Researcher: The target is a CdiI immunity protein domain-containing protein from Planotetraspora, possibly just one domain of it. The site is a patch of helices and adjoining loops, and the binder is a 71-residue minibinder.

Target sequence: MRPTQAFPILDSVEEHVRLECMDEVVGREALRIMEEVLCVVQAAPHDTSWTAYESWEAAVADLRDHVERLRRDDLTRLSDLRLLFAPTASLQELAISNGWTGHYMSLAERFDGLSLG

Starting binder: QEIIIILIKLAKKLIKKFKKKNQQNDKEIIDLTTPMIMRWMRRNFKEEDEDLEEYEDEIYKLVKKAIKKLQ

Predicted complex (target, then binder):
């Protein structure tokens, strides 16, 4: 466990450390959102016909990959995640087709509130 | 007005999807469609969110008119 001491030696690293802390906070909230997305997708019907996904299984696999990456603090696919939440993109289409649009809008507004860049 | 045409097309597309896939009444469809269009505007226009929020009532009326024409 790293102690709660300051980072006194690096003022330019202070900015670097601050950027890393923002990514960690953002990553944790994005994880919570994505866990809810995965849960609702698995509980809802499996219509993927209006999405870019080839199948429901492909959609679930992609969502699980996002969740697993976020759990290990891997933010390399965060840009892809932003695209997934874009208006008219696959998460919105999944929600409309499968009856969870209200839940989706709540999750999407939480996601829009993240300082992702 | 090209922006208004785009918004009308988006509203009709969303309304048709809701009617095709779900048994929702018109009020539910309007209440879901309006915020989805507002979110689209926030993501696609560079204007301040406060400025775009002034349009919400007009978007609501647009969606209401569009759903009535699709009856």
């Amino acid at each position: 466990m790293r102690p709660t001491q300051a980072f006194p030696i690096l003022d330019s690293v202070e900015e670097h450390v601050r950027l890393e802390c923002m990514d960690e906070v953002v990553g944790r909230e994005a994880l919570r959102i994505m866990e809810e997305v995965l849960c609702v997708v698995q509980a809802a019907p499996h219509d993927t016909s209006w999405t870019a996904y080839e199948s429901w299984e492909a959609a679930v696999a992609d969502l699980r990959d996002h969740v697993e990456r976020l759990r290990r603090d891997d933010l390399t696919r965060l840009s892809d995640l932003r695209l997934l939440f874009a208006p008219t993109a696959s998460l919105q289409e999944l929600a409309i087709s499968n009856g969870w649009t209200g839940h989706y809008m709540s999750l999407a507004e939480r996601f829009d509130g993240l300082s992702l860049g | 007005q090209e922006i208004i045409i785009i918004l009308i097309k988006l509203a009709k597309k969303l309304i048709k999807k809701f009617k095709k896939k779900n048994q929702q009444n018109d009020k539910e469809i309007i209440d879901l469609t309006t915020p989805m269009i507002m979110r689209w505007m926030r993501r696609n226009f560079k204007e301040e969110d406060e400025d775009l929020e002034e349009y919400e009532d007009e978007i609501y009326k647009l969606v209401k008119k569009a759903i009535k024409k699709l009856q």

How do they fit together?

Modeller: The structures and outcomes are all model predictions, so experiments might show different effects on binding. The binder's first two helices lie against a nonpolar stretch of the target that includes P87, I96, T101 and M105, with the acidic D47, E93 and D112 nearby. Each mutant is compared with the template, meaning the best binder so far.

Researcher: Take R39Y in the binder's second helix. The arginine forms a salt bridge with the target's D112, hydrogen-bonds to Y104 and the F85 backbone, and lies against P87, M105 and A108. What does tyrosine do?

Modeller: It is predicted to impair binding, and the mutant has no reliable placement on the target. Tyrosine lacks the positive charge and multiple hydrogen-bond donors that probably let arginine satisfy those partners together.

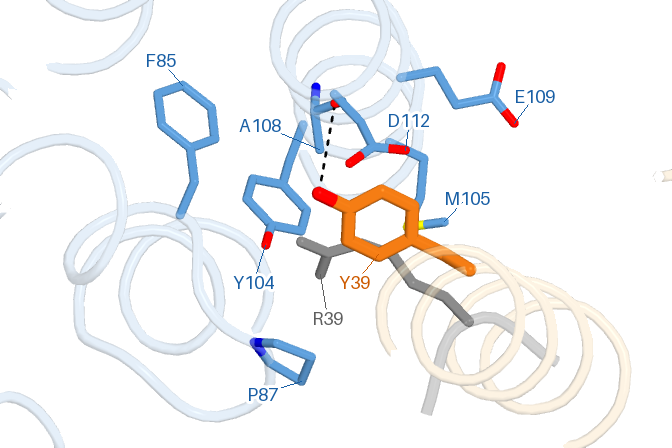
R39Y near the target's F85, P87, Y104 and D112, with the old side chain in gray, the new one in orange and target residues in blue. Each close-up shows one of several predicted models, with close polar atoms joined by dashes; the text goes by what most predictions agree on, which may be fewer bonds.

Researcher: In the first helix, F18 rests on the target's I96 and T101. What about F18R?

Modeller: The prediction is impaired binding, with no dependable pose. A charge probably sits poorly against that largely nonpolar surface.

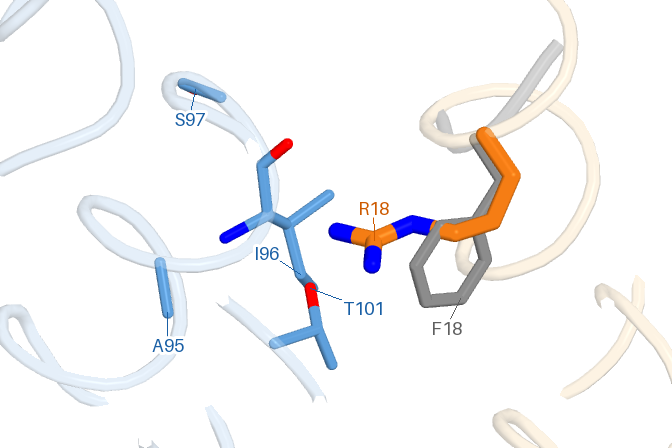
F18R laid onto the template's pose, near the target's I96 and T101.

Researcher: Suppose M36V and R39D come together. M36 nestles among the target's Q92, I96, T101 and M105, and R39 pairs with D112.

Modeller: The pair is predicted to impair binding, leaving the complex uncertain. Valine may be too short, and aspartate would face another acid, but their effects cannot be separated here.

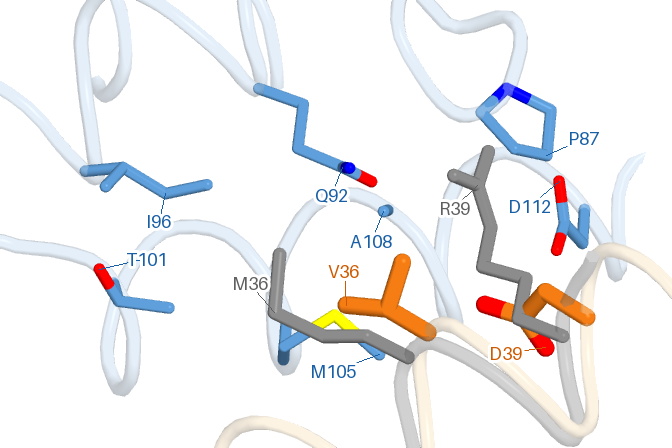
M36V and R39D laid onto the template's pose, with the target's I96, M105 and D112.

Researcher: P35, in the second helix, only grazes the target's M105. How does P35Y fare?

Modeller: It is predicted to impair binding. No convincing pose emerges, perhaps because there is too little room for a large ring.

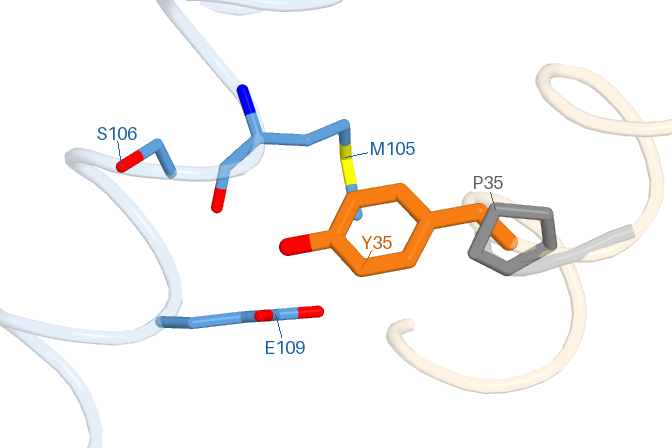
P35Y laid onto the template's pose, beside the target's M105, S106 and E109.

Researcher: And L10F? That first-helix leucine just brushes the target's T88.

Modeller: Predicted binding is essentially unchanged. The ring makes fuller contact with T88, apparently to little benefit, so the starting binder remains the template.

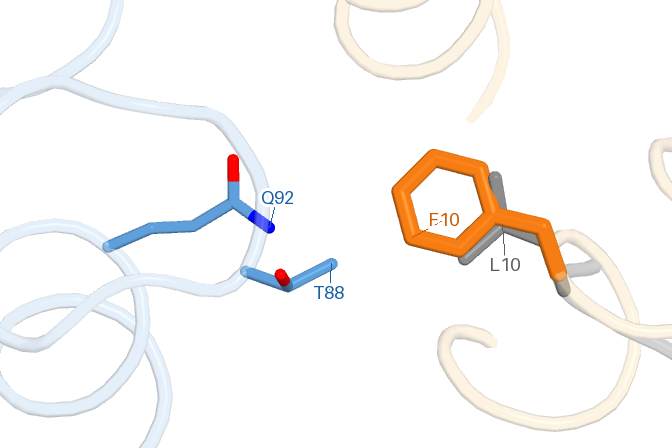
L10F beside the target's T88 and Q92.

Researcher: Consider P35A with R43Y, both in the second helix. The proline skims the target's M105, while the arginine lies on P87 and forms a salt bridge with D112.

Modeller: Together they are predicted to improve binding greatly, and this mutant becomes the template. A35 still only skims M105, Y43 covers the target's A86 and P87, and the binder's Q23 gains a hydrogen bond to the target's G99 backbone. Alanine may steady the helix, since proline lacks a backbone amide hydrogen, and the ring may suit the nonpolar loop. Neither mutation can take the credit alone.

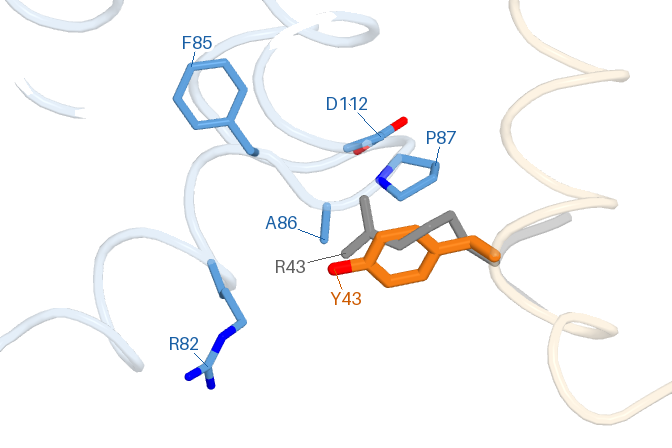
R43Y with the target's A86, P87 and D112.

Researcher: What happens with F18M, replacing the ring that rests on the target's I96 and T101?

Modeller: This mutation is predicted to improve binding and joins the template. Yet methionine touches both residues more lightly, the binder's K20 loses contact with the target's W50, and Q23 loses its hydrogen bond. The contacts do not explain the gain. A flexible, uncharged chain may simply fit better than either a rigid ring or arginine.

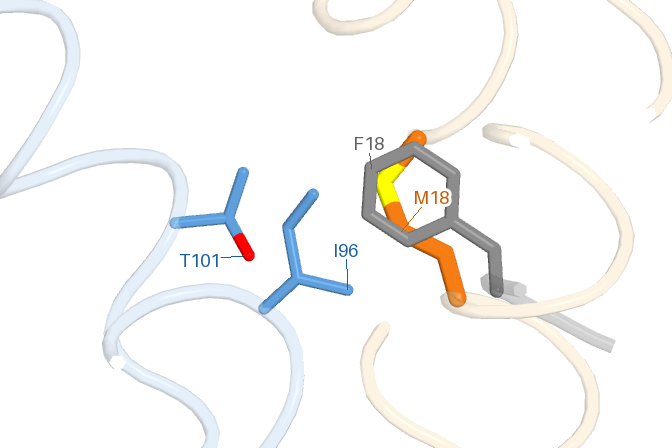
F18M beside the target's I96 and T101.

Researcher: Q23, in a binder loop, now has no lasting contact with the target. What does Q23F do?

Modeller: Binding is predicted to improve, so the template takes F23 too. The ring lies on the target's N98 and G99, and the binder's K20 and K21 both come to rest against the target's W50. Glycine leaves its backbone accessible to a flat ring, which may help seat this end of the binder.

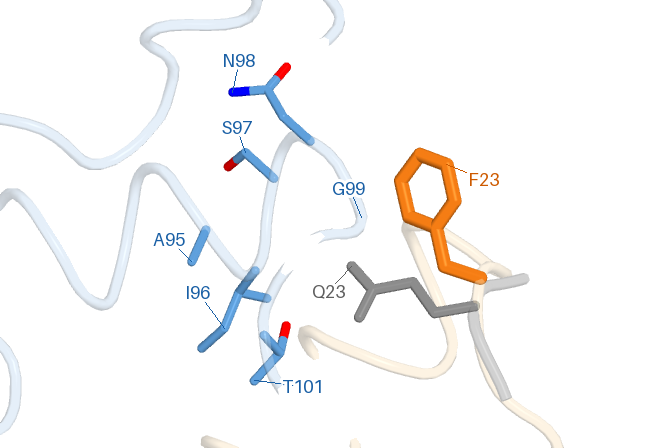
Q23F near the target's S97, N98 and G99.

Researcher: How about M36L on its own? The methionine sits among the target's Q92, I96, T101 and M105.

Modeller: It is predicted to impair binding severely. Leucine keeps Q92 and M105 and picks up Y104, but loses I96 and T101. The binder's K17 gains contact with I96, while K20 and K21 leave W50 and F23 leaves N98. A branched side chain probably cannot follow methionine's path and shifts the whole fit. M36 stays.

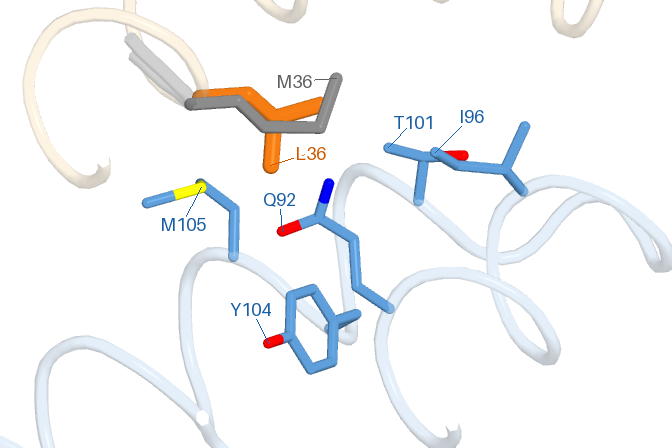
M36L among the target's Q92, I96, T101, Y104 and M105.

Researcher: E53 and Y55, in the binder's third helix, make no steady contact with the target. What of E53D with Y55T?

Modeller: Predicted binding holds about level. The replacements do not engage the target either, which probably explains it, and the template is unchanged.

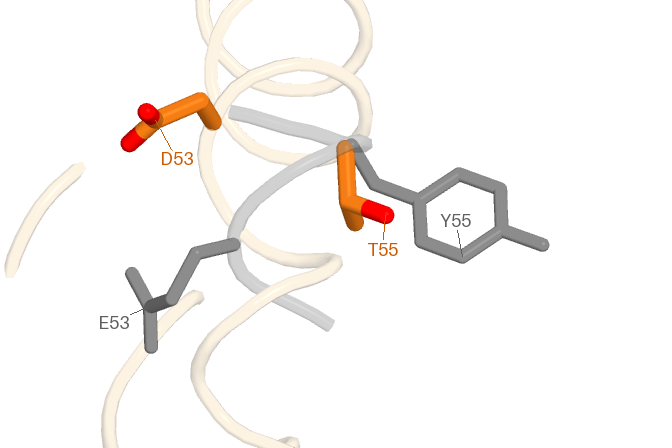
E53D and Y55T, with the old binder laid onto the new pose and no target residue close enough to draw.

Researcher: And K46G, at a binder loop position that has no stable target contact?

Modeller: No real change in binding is predicted, so K46 stays. Glycine also makes no lasting contact, and the loop seems to tolerate it.

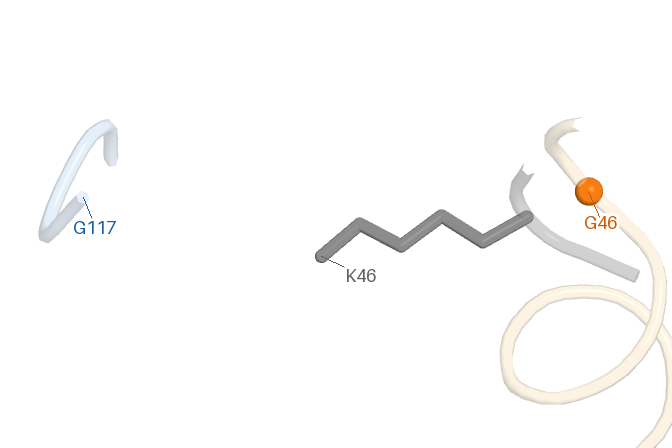
K46G with the target's G117.

Researcher: Take K9N in the first helix with K61Q in the third. Neither lysine holds on to the target.

Modeller: The mutant is expected to bind much as the template does and is not adopted. Both new residues stay off the interface, so those charges seem dispensable.

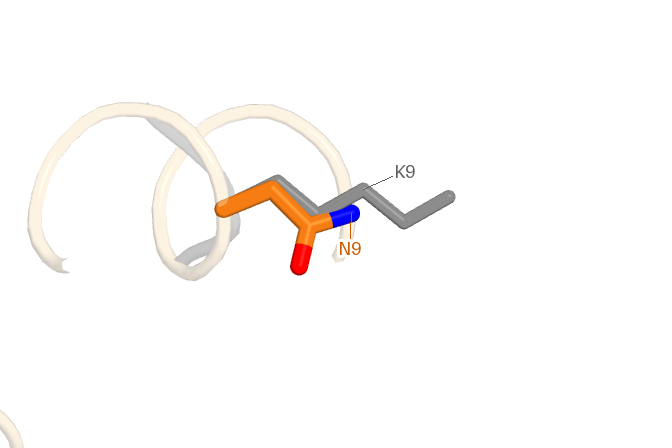
K9N, with no target residue near enough to show.

Researcher: What about I4L? That first-helix isoleucine also lacks a steady target contact.

Modeller: It leaves predicted binding about the same, and I4 is kept. Leucine is similar in size and chemistry, and likewise stays clear of the target.

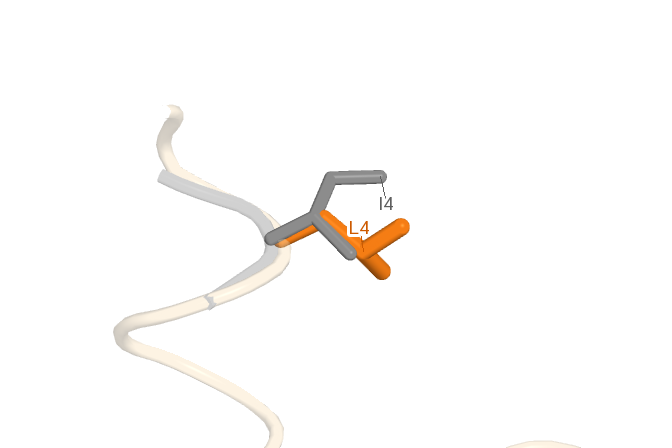
I4L, with no target residue in drawing range.

Researcher: The binder's K20 leans on the target's W50. How does K20S turn out?

Modeller: There is little difference in predicted binding, and the template stands. Serine hardly reaches W50, which suggests that the lysine's contact contributes little.

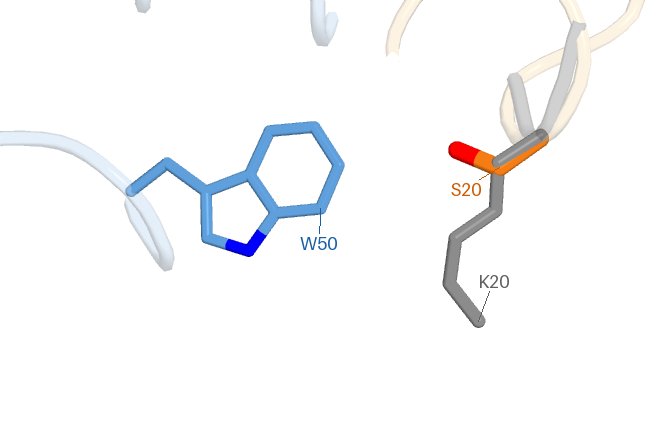
K20S beside the target's W50.

Researcher: Now combine A35V and M36H. The alanine lightly touches the target's M105, and the methionine fits against Q92, I96, T101 and M105.

Modeller: That combination is predicted to impair binding sharply, with no trustworthy pose, and is set aside. Histidine is more polar and rigid than methionine, while valine is bulkier than alanine and less suited to a helix. Either or both could be responsible.

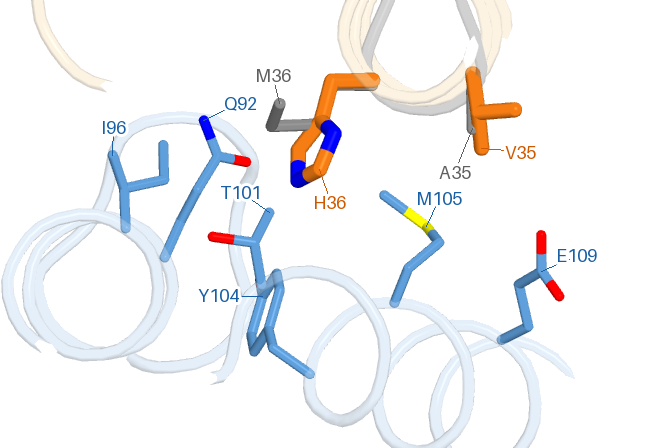
A35V and M36H near the target's Q92, I96, T101 and M105.

Researcher: In the template, Y43 covers the target's A86 and P87 and hydrogen-bonds to D112. What does Y43F do?

Modeller: Predicted binding barely moves, so tyrosine stays. Phenylalanine keeps only the P87 contact, suggesting that a ring on that proline matters more than the hydroxyl.

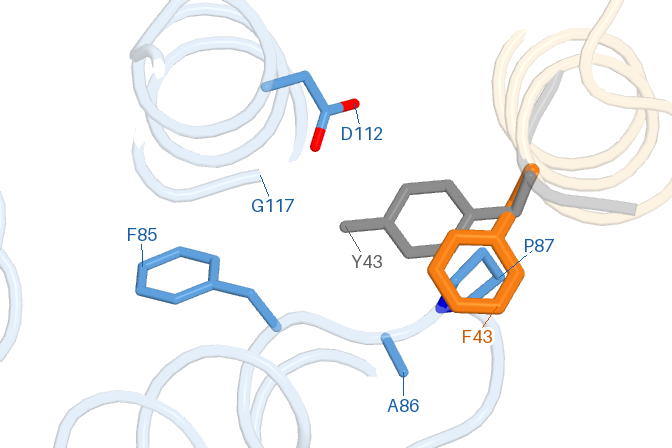
Y43F with the target's A86, P87 and D112.

Researcher: And K21Y? This first-helix lysine forms a salt bridge with the target's D47 and lies against W50 and S97.

Modeller: The mutation is predicted to impair binding. Tyrosine still touches W50 and S97 and adds a hydrogen bond to W50, but the salt bridge is gone. The binder's K20 also loses W50, and F23 comes off the target's N98 and G99. The lost charge and added bulk probably both count against it, so K21 stays.

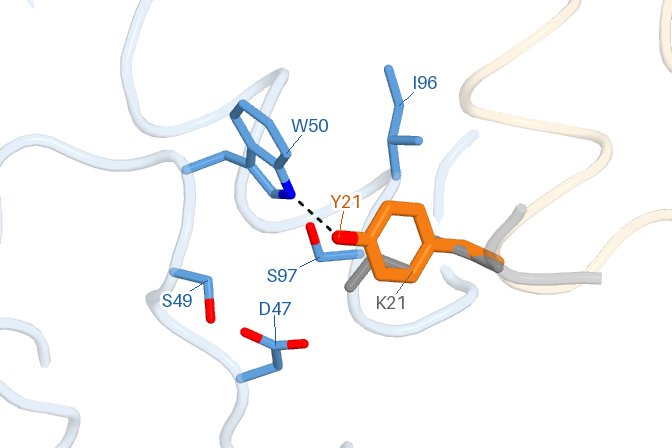
K21Y near the target's D47, W50 and S97.

Researcher: Which binder comes out best overall?

Modeller: The one carrying F18M, Q23F, P35A and R43Y. It is predicted to bind far better than the starting binder, and its interface is modelled with confidence.

Final binder: QEIIIILIKLAKKLIKKMKKKNFQNDKEIIDLTTAMIMRWMRYNFKEEDEDLEEYEDEIYKLVKKAIKKLQ

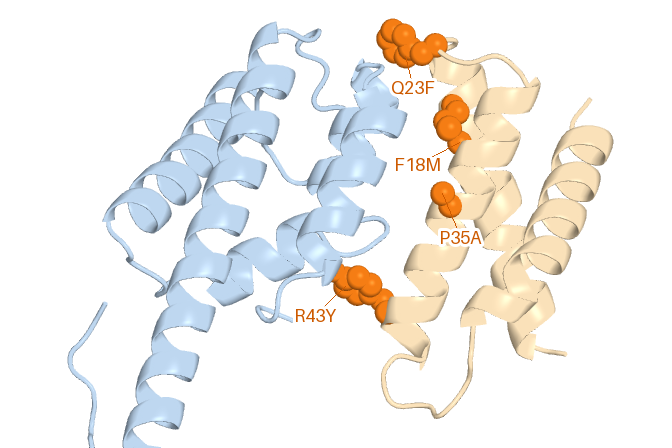
The final complex, with the target in pale blue, the binder in pale orange and the side chains that differ from the start as orange spheres.

Researcher: So what does this target want from a binder?

Modeller: The predictions favor methionine at binder position 36, against the target's Q92, I96, T101 and M105, and arginine at 39, tying together D112, Y104 and the F85 backbone. They favor a flexible nonpolar chain at 18 beside I96, an aromatic ring at 23 over N98 and G99, and lysine at 21 facing D47. Alanine at 35 and a ring at 43 on P87 are favored as a pair, with tyrosine and phenylalanine about equal at 43.

The binder's K17 and R42 also form salt bridges with the target's E93 and E109, while L32 rests on T101 and W40 on P87, though no mutant tests their importance. Changes away from the interface make little predicted difference. The predictions argue against arginine at 18, a bulky residue at 35, giving up the positive charge at 21 or 39, and replacing M36, even with something as similar as leucine.